User: What are the sequences?

Expert: The target, a TlpA family protein disulfide reductase from unclassified Candidatus Eisenbacteria: MSSGSLPRWIAFTTTALMLGAAVATAEAGDMMAPAFAVKTVDGKTLKLADLRNKPVILDFWATWCGPCRASMPDLNDMQARYGTKGLTVIGMSVDETGPAPVKRFAGQLGVKFTIAMANDEVLDAYGPIRSIPTTFFINRKGEIVRRVIGRIDTETMNAYVQEILE

The starting 89-residue minibinder: PTLQEKLERAARLLERFLDIYLDPDADDAEALQFTEDALAYHEEVLAAARRFVREHPGVLSKETTEDILAALGLAQVYMRRFRARLKAR

The predicted pose of the binder on its target:
């Protein structure tokens, strides 16, 4: 019995749904992060323009996305370790339930970074987001240095954060 | 049809949906009708996937299950938002 084996039909279909996003990724190192203005789960307006000269991690997620939830501890750690160097971690929720259930869920997970609600403008400008989690690493110049589709392991997360701290 | 066949059709509908979503010249009425049909099918497939996992424990790994459900859920987010945008035009 192999617990790691996938039936071929499941692996093929899962890959097809996700490969579209991977194939569509562009080299991000020279692209300016698109502007956005969204509401946090506390009702505050969050604009990318207000984070000029600060490194940003922008993570697209949903409460119903298991791999997204699995990434939350590392994102908490990055915010805790590098917040004093200006790092702002933003969890951009694609949930359609409104901010209150998302805020409660994030609290139950112990999330310490900013949670905001995606709108059509941010989803069009950064997308289409074909898979979640999708994480953008934005340097102080406002450039997208890395765009990562899927869960990021701890060592890679640390390396990519170092690239945008400068 | 099997869950596999449903997932394969959902994937094909998603590809066609994205073509329409990204096409600035798409006819709004045709885009709306296709989006409603694609969304209805994706909702059916998500329900079927959840039922399959419940009725056949251990056949799919936890990771594969979560990836399938997340991909279906995200597709529906885009479809619902696009439908709403088309209806507002």
């Amino acid at each position: 019995m192999s617990s790691g084996s996938l039936p071929r039909w499941i692996a093929f279909t899962t890959t097809a749904l996700m490969l579209g996003a991977a194939v569509a990724t562009a080299e991000a190192g020279d692209m300016m992060a698109p502007a956005f203005a969204v509401k946090t789960v506390d009702g505050k307006t969050l604009k990318l323009a207000d984070l000029r000269n600060k490194p940003v991690i922008l993570d697209f997620w949903a409460t119903w996305c298991g791999p997204c939830r699995a990434s939350m501890p590392d994102l908490n750690d990055m915010q805790a370790r590098y917040g004093t160097k200006g790092l702002t971690v933003i969890g951009m929720s694609v949930d359609e339930t409104g901010p209150a259930p998302v805020k409660r869920f994030a609290g139950q997970l112990g999330v310490k970074f900013t949670i905001a609600m995606a709108n059509d403008e941010v989803l069009d400008a950064y997308g289409p987001i074909r898979s979640i989690p999708t994480t953008f690493f934005i340097n102080r110049k406002g450039e997208i240095v890395r765009r990562v589709i899927g869960r990021i392991d701890t060592e890679t997360m640390n390396a990519y954060v170092q690239e945008i701290l400068e | 049809p099997t869950l596999q066949e449903k997932l394969e059709r959902a994937a094909r509908l998603l590809e066609r949906f994205l073509d329409i979503y990204l096409d600035p010249d798409a006819d709004d009425a045709e885009a709306l009708q296709f989006t409603e049909d694609a969304l209805a099918y994706h909702e059916e497939v998500l329900a079927a996937a959840r039922r399959f996992v419940r009725e056949h424990p251990g056949v799919l790994s936890k990771e594969t299950t979560e990836d399938i459900l997340a991909a279906l859920g995200l597709a529906q987010v885009y479809m619902r938002r696009f439908r709403a945008r088309l209806k507002a035009r």

User: Where does the binder sit?

Expert: Its helix 3 runs past the target's W64, E96, D120 to D124 and P128 to I132, with helix 1 alongside. Both helices also touch the target's largely hydrophobic N-terminal stretch. All structures and binding outcomes here are predictions, with no affinity measurements behind them. Each candidate is compared with the parent, the best design so far.

User: What do L to V at position 3 and Y to L at position 78 do?

Expert: The candidate scores far below the parent. The binder's L3 rests on target W9, while its Y78 lies against target L123, P128 and I129 and hydrogen bonds to the I129 backbone. Leucine cannot make that bond, but no reliable pose emerges to show what changes.

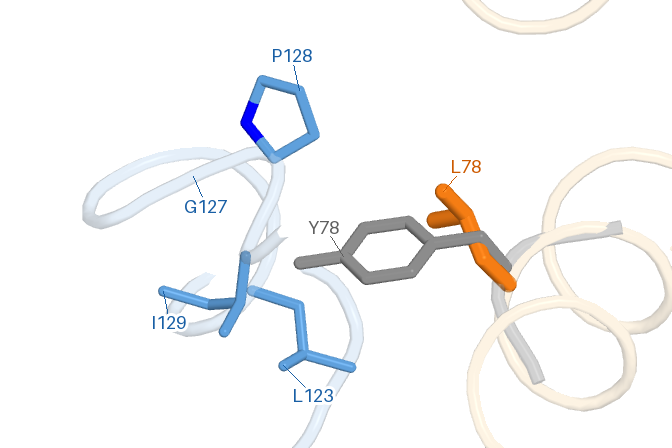
Y to L at position 78, overlaid on the parent's pose near target L123, P128 and I129, with the old side chain gray, the new one orange and target residues blue. Throughout, dashed lines are the polar contacts of just the one model drawn; the text follows the consensus of the predictions, so the two can differ.

User: And L to K at position 74 with Y to Q at position 78?

Expert: They are predicted to weaken binding greatly, leaving the placement uncertain. The binder's L74 nestles against target I129 through I132, where a charge may be hard to bury. Glutamine can donate a hydrogen bond but has less reach than tyrosine.

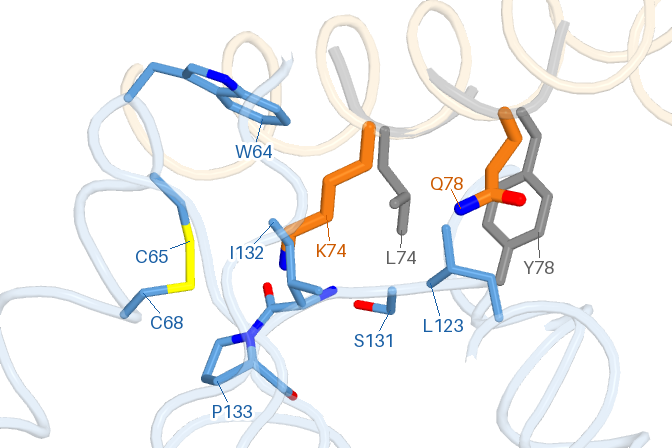
L to K at position 74 and Y to Q at position 78, overlaid on the parent's pose near target W64, L123 and I132.

User: What about Y to V at position 78 and R to N at position 85?

Expert: This pair is computed to be highly unfavorable. There is no trustworthy pose, but valine is short and nonpolar, and asparagine cannot reproduce the salt bridge from binder R85 to target D124.

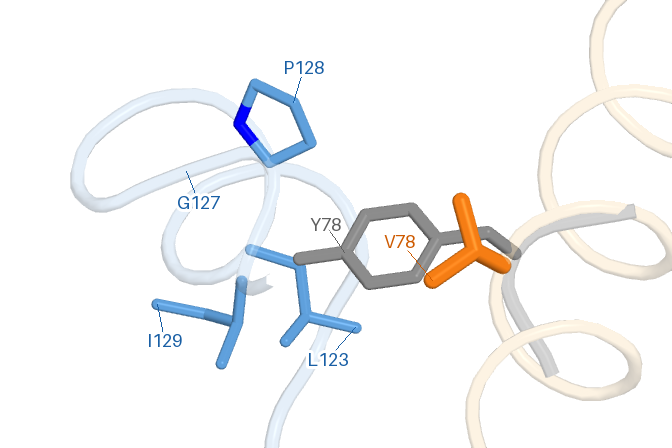
Y to V at position 78, overlaid on the parent's pose near target L123, P128 and I129.

User: Q to E at position 4, plus Y to E at position 78?

Expert: The candidate is predicted to bind far worse, with no dependable pose. The binder's Q4 touches target W9, and glutamate is similar in size. At 78, glutamate would put a negative charge near the target's acidic D124, a plausible liability.

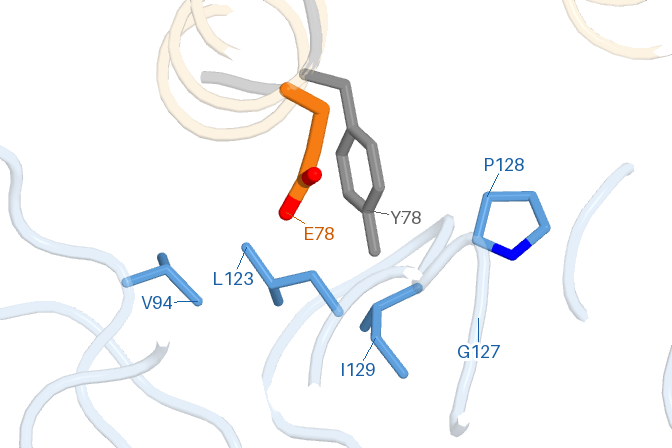
Y to E at position 78, overlaid on the parent's pose near target L123, P128 and I129.

User: How do Q to M at position 4 and I to L at position 68 fare?

Expert: They score about level with the parent. The binder shifts, and these positions let go of target W9 and I10. Its L3, L7 and A11 also leave the N-terminal stretch, suggesting that those contacts contribute little.

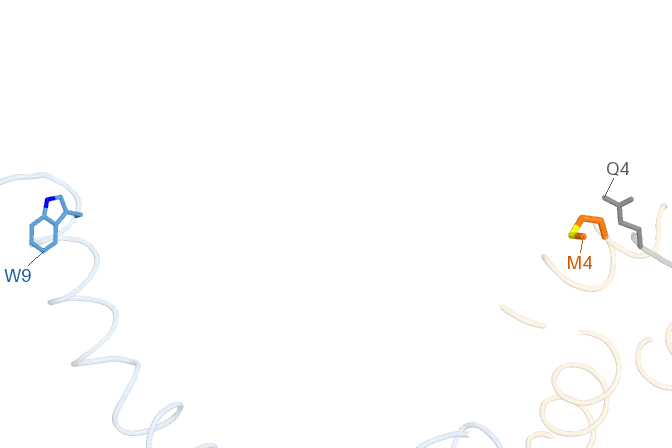
Q to M at position 4, beside target W9.

User: D to N at position 67 and R to A at position 85?

Expert: These are predicted to weaken binding. The binder's N67 keeps its contact with target M18, but A85 gives up the salt bridge to D124, and binder T64 leaves target I10. The missing charge pair is a likely cause, though it is not isolated.

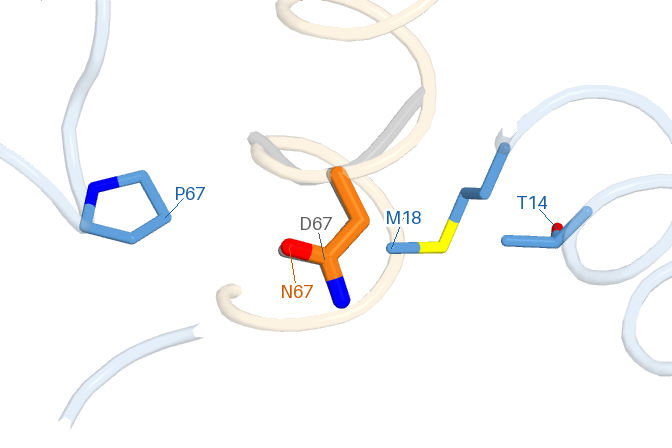
D to N at position 67, near target T14, M18 and P67.

User: What happens with Y to F at position 78 and R to K at position 81?

Expert: The candidate scores far below the parent, and its pose is unresolved. The binder's R81 pairs with target D120, touches L123 and hydrogen bonds to the A118 backbone. Lysine keeps the charge without arginine's branched donor group, and phenylalanine lacks tyrosine's hydroxyl, so either conservative mutation could cost hydrogen bonding.

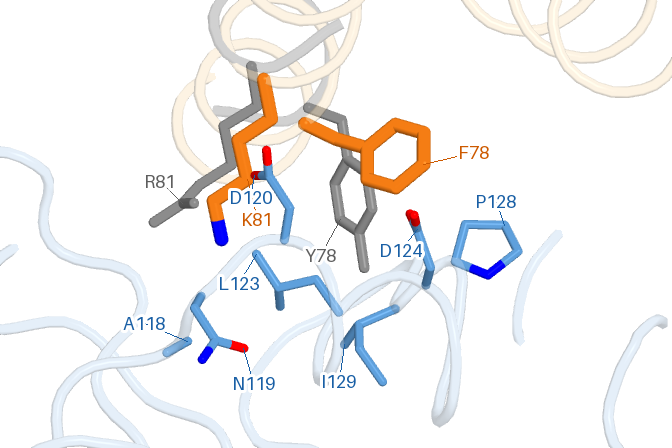
Y to F at position 78 and R to K at position 81, overlaid on the parent's pose near target A118, D120 and I129.

User: Q to E at position 4 with G to K at position 73?

Expert: This candidate is predicted to bind better and becomes the parent. The binder's E4 stays against target W9. In helix 3, G73 only grazes target W64, whereas K73 lies against it. Lysine's long hydrocarbon stem suits an aromatic surface and may steady the helix, although the mutations' shares cannot be separated.

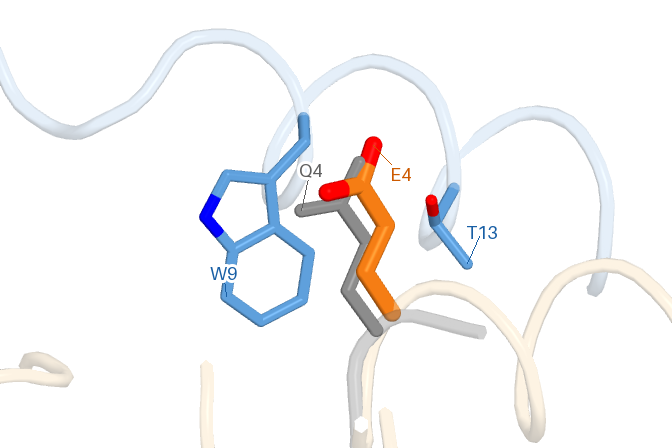
Q to E at position 4, near target W9 and T13.

User: E to D at position 15 and R to Q at position 85?

Expert: The pair is computed to be unfavorable. In this parent, binder R85 bridges target D120 and D124, while Q85 offers only a hydrogen bond to D120, probably a poorer match for an acidic patch. The binder's D15 trades contact with target L19 for a brush with L17, and its T64 and D67 lose their N-terminal contacts.

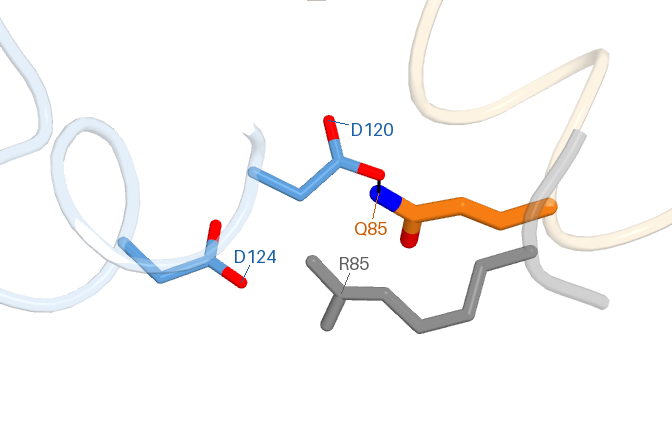
R to Q at position 85, near target D120 and D124.

User: L to I at position 7, with Y to V at position 78?

Expert: They are predicted to weaken binding sharply. The binder's I7 loses target T13, and its D67 loses M18. Its V78 merely skims target I129, without the backbone bond or the contacts with L123 and P128. Valine seems too short to span this gap.

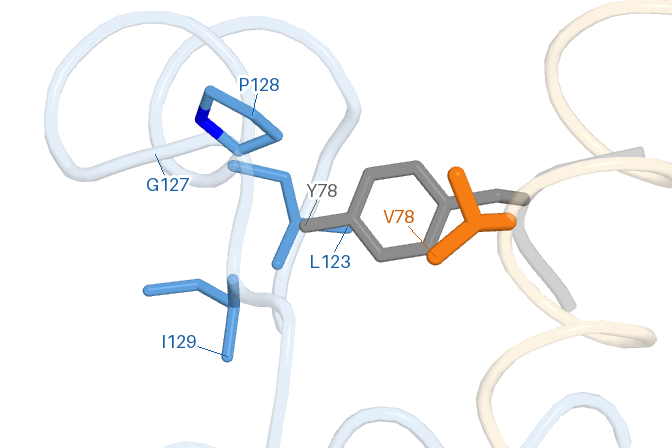
Y to V at position 78, near target L123, P128 and I129.

User: What about D to R at position 67 and L to K at position 74?

Expert: The candidate scores far below the parent, with no credible placement. Binder position 67, beside target M18, reverses charge. Lysine at 74 again accompanies a large drop, now with Y78 intact, which suggests that the patch by target I132 prefers a nonpolar partner.

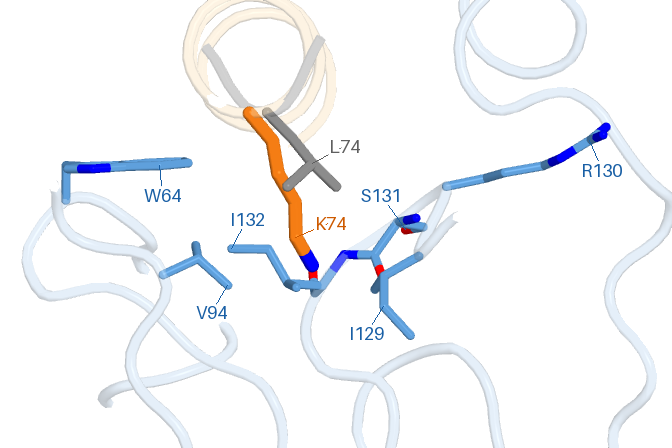
L to K at position 74, overlaid on the parent's pose near target W64 and I129 to I132.

User: E to Q at position 15 and R to V at position 80?

Expert: These are computed to be strongly unfavorable. The binder's Q15 leaves target L19, its T64 leaves I10, and V80 cannot keep the salt bridge to target E96. Binder R81 picks up E96, but that apparently does not compensate.

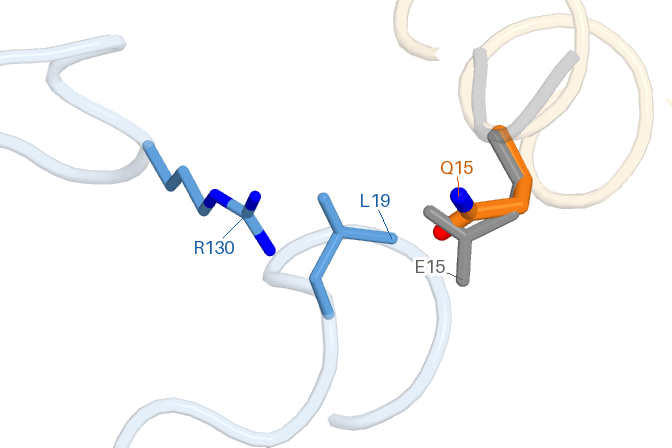
E to Q at position 15, near target L19 and R130.

User: I to A at position 68 and R to Y at position 81?

Expert: The candidate is predicted to bind much worse, and no pose is convincing. The binder's I68 hardly reaches target T14, so suspicion falls on 81, where tyrosine has no positive charge for target D120.

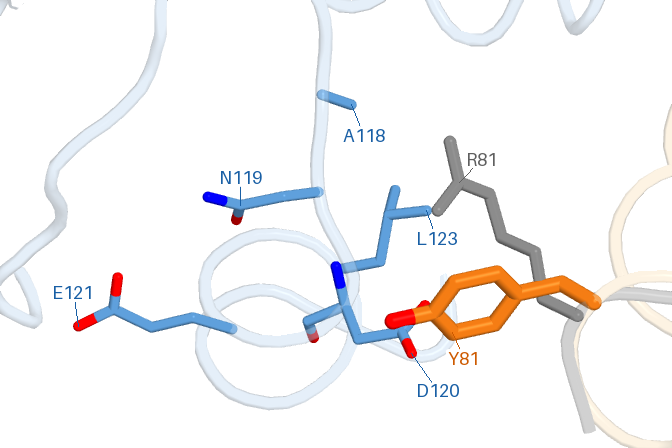
R to Y at position 81, overlaid on the parent's pose near target A118, D120 and L123.

User: D to E at position 67, plus R to M at position 85?

Expert: This scores far below the parent. The binder's E67 only brushes target M18, and its M85 only brushes D124, with no salt bridging. Binder T64, L74 and Y78 also lose touch with target I10, R130 and L123, respectively. Length without charge seems insufficient at 85.

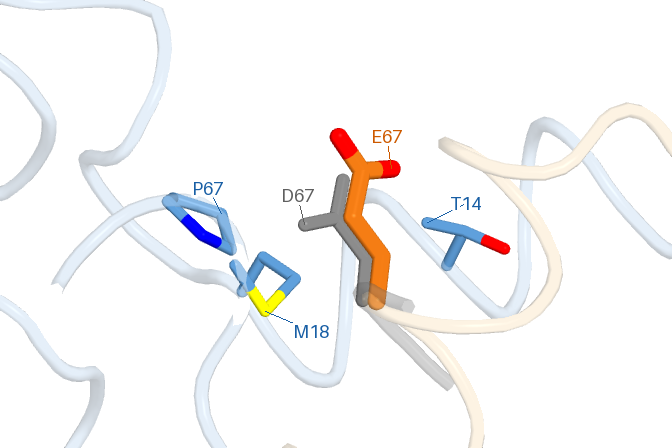
D to E at position 67, near target T14, M18 and P67.

User: E to V at position 4 and R to I at position 81?

Expert: They are predicted to weaken binding greatly. The binder's V4 spreads across target L6, W9 and I10, and its E8 and F52 gain contacts nearby as L7 loses T13. But I81 merely leans on target D120, without the salt bridge, A118 bond or L123 contact. N-terminal packing apparently cannot replace these.

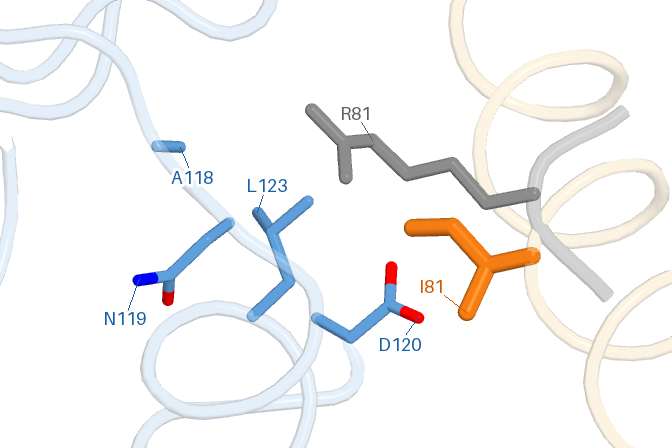
R to I at position 81, near target A118, D120 and L123.

User: L to S at position 7 with E to L at position 66?

Expert: The candidate is predicted to bind worse. The binder's S7 swaps nonpolar contact with target T13 for a hydrogen bond, and its L66 sits more firmly on target G66. Binder E4 gains target R8 and A49 gains W9, while T64 loses I10. These contacts do not clearly explain the decline.

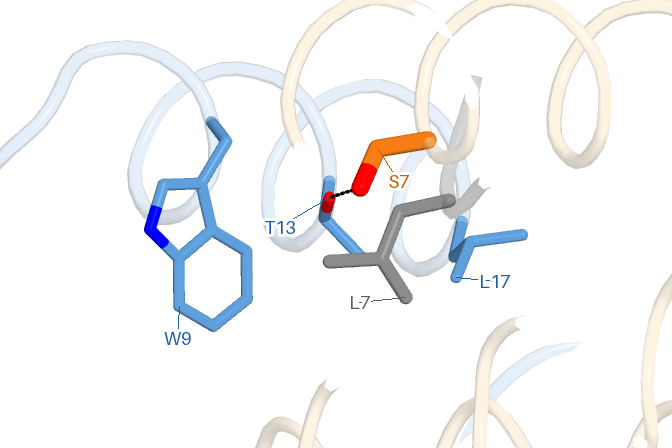
L to S at position 7, near target W9, T13 and L17.

User: L to W at position 18 and Y to R at position 78?

Expert: This candidate scores above the parent and replaces it. In helix 1, binder W18 meets target P128 and R130 as leucine does, with a broader surface. Binder R78 keeps the L123 contact and I129 backbone bond and adds a salt bridge to target D124. Binder Y21 and L74 gain packing against target D124 and W64, while T64 loses I10. Neither mutation is isolated, but arginine and tyrosine share a long reach ending in a hydrogen bond donor, which may be what 78 needs.

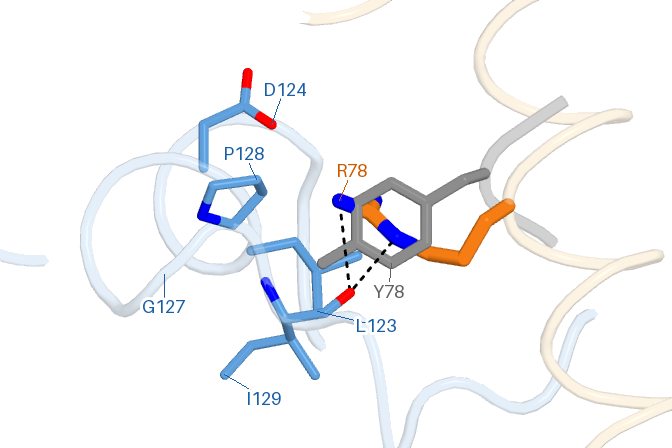
Y to R at position 78, near target L123, D124 and I129.

User: Which design is best overall?

Expert: That one, which carries E4, W18, K73 and R78 and is predicted to bind far better than the start, with a confidently modelled interface: PTLEEKLERAARLLERFWDIYLDPDADDAEALQFTEDALAYHEEVLAAARRFVREHPGVLSKETTEDILAALKLAQVRMRRFRARLKAR

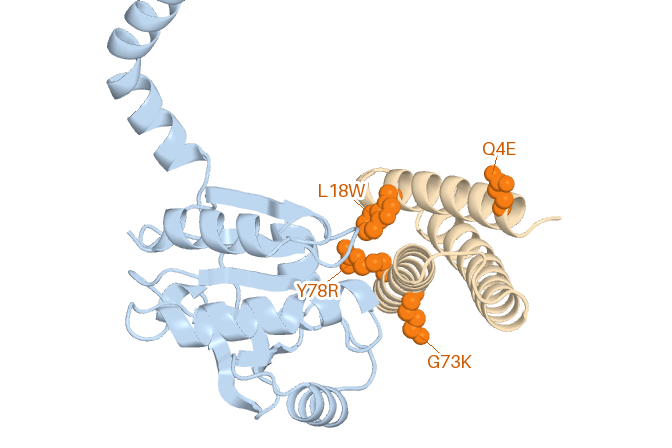
The final complex, with the target pale blue, the binder pale orange and side chains that differ from the start as orange spheres.

User: What does this target want from a binder?

Expert: The predictions favor arginines along helix 3 facing the target's acids: R78 at D124, R80 at E96, R81 at D120, and R85 at D120 and D124. Position 78 appears to need a long donor that reaches the target's I129 backbone. Beside these, the models favor nonpolar L74 against target W64 and R130 to I132, K73 along W64, and bulky W18, Y21 and L22 around target P128. At the edge, binder E66 pairs with target R151.

Since mutations come in pairs, individual effects are inferred. Still, the predictions argue against lysine at 74, short, acidic or purely nonpolar residues at 78, and replacing the arginines at 80, 81 or 85. They give little reason to pursue the target's N-terminal stretch.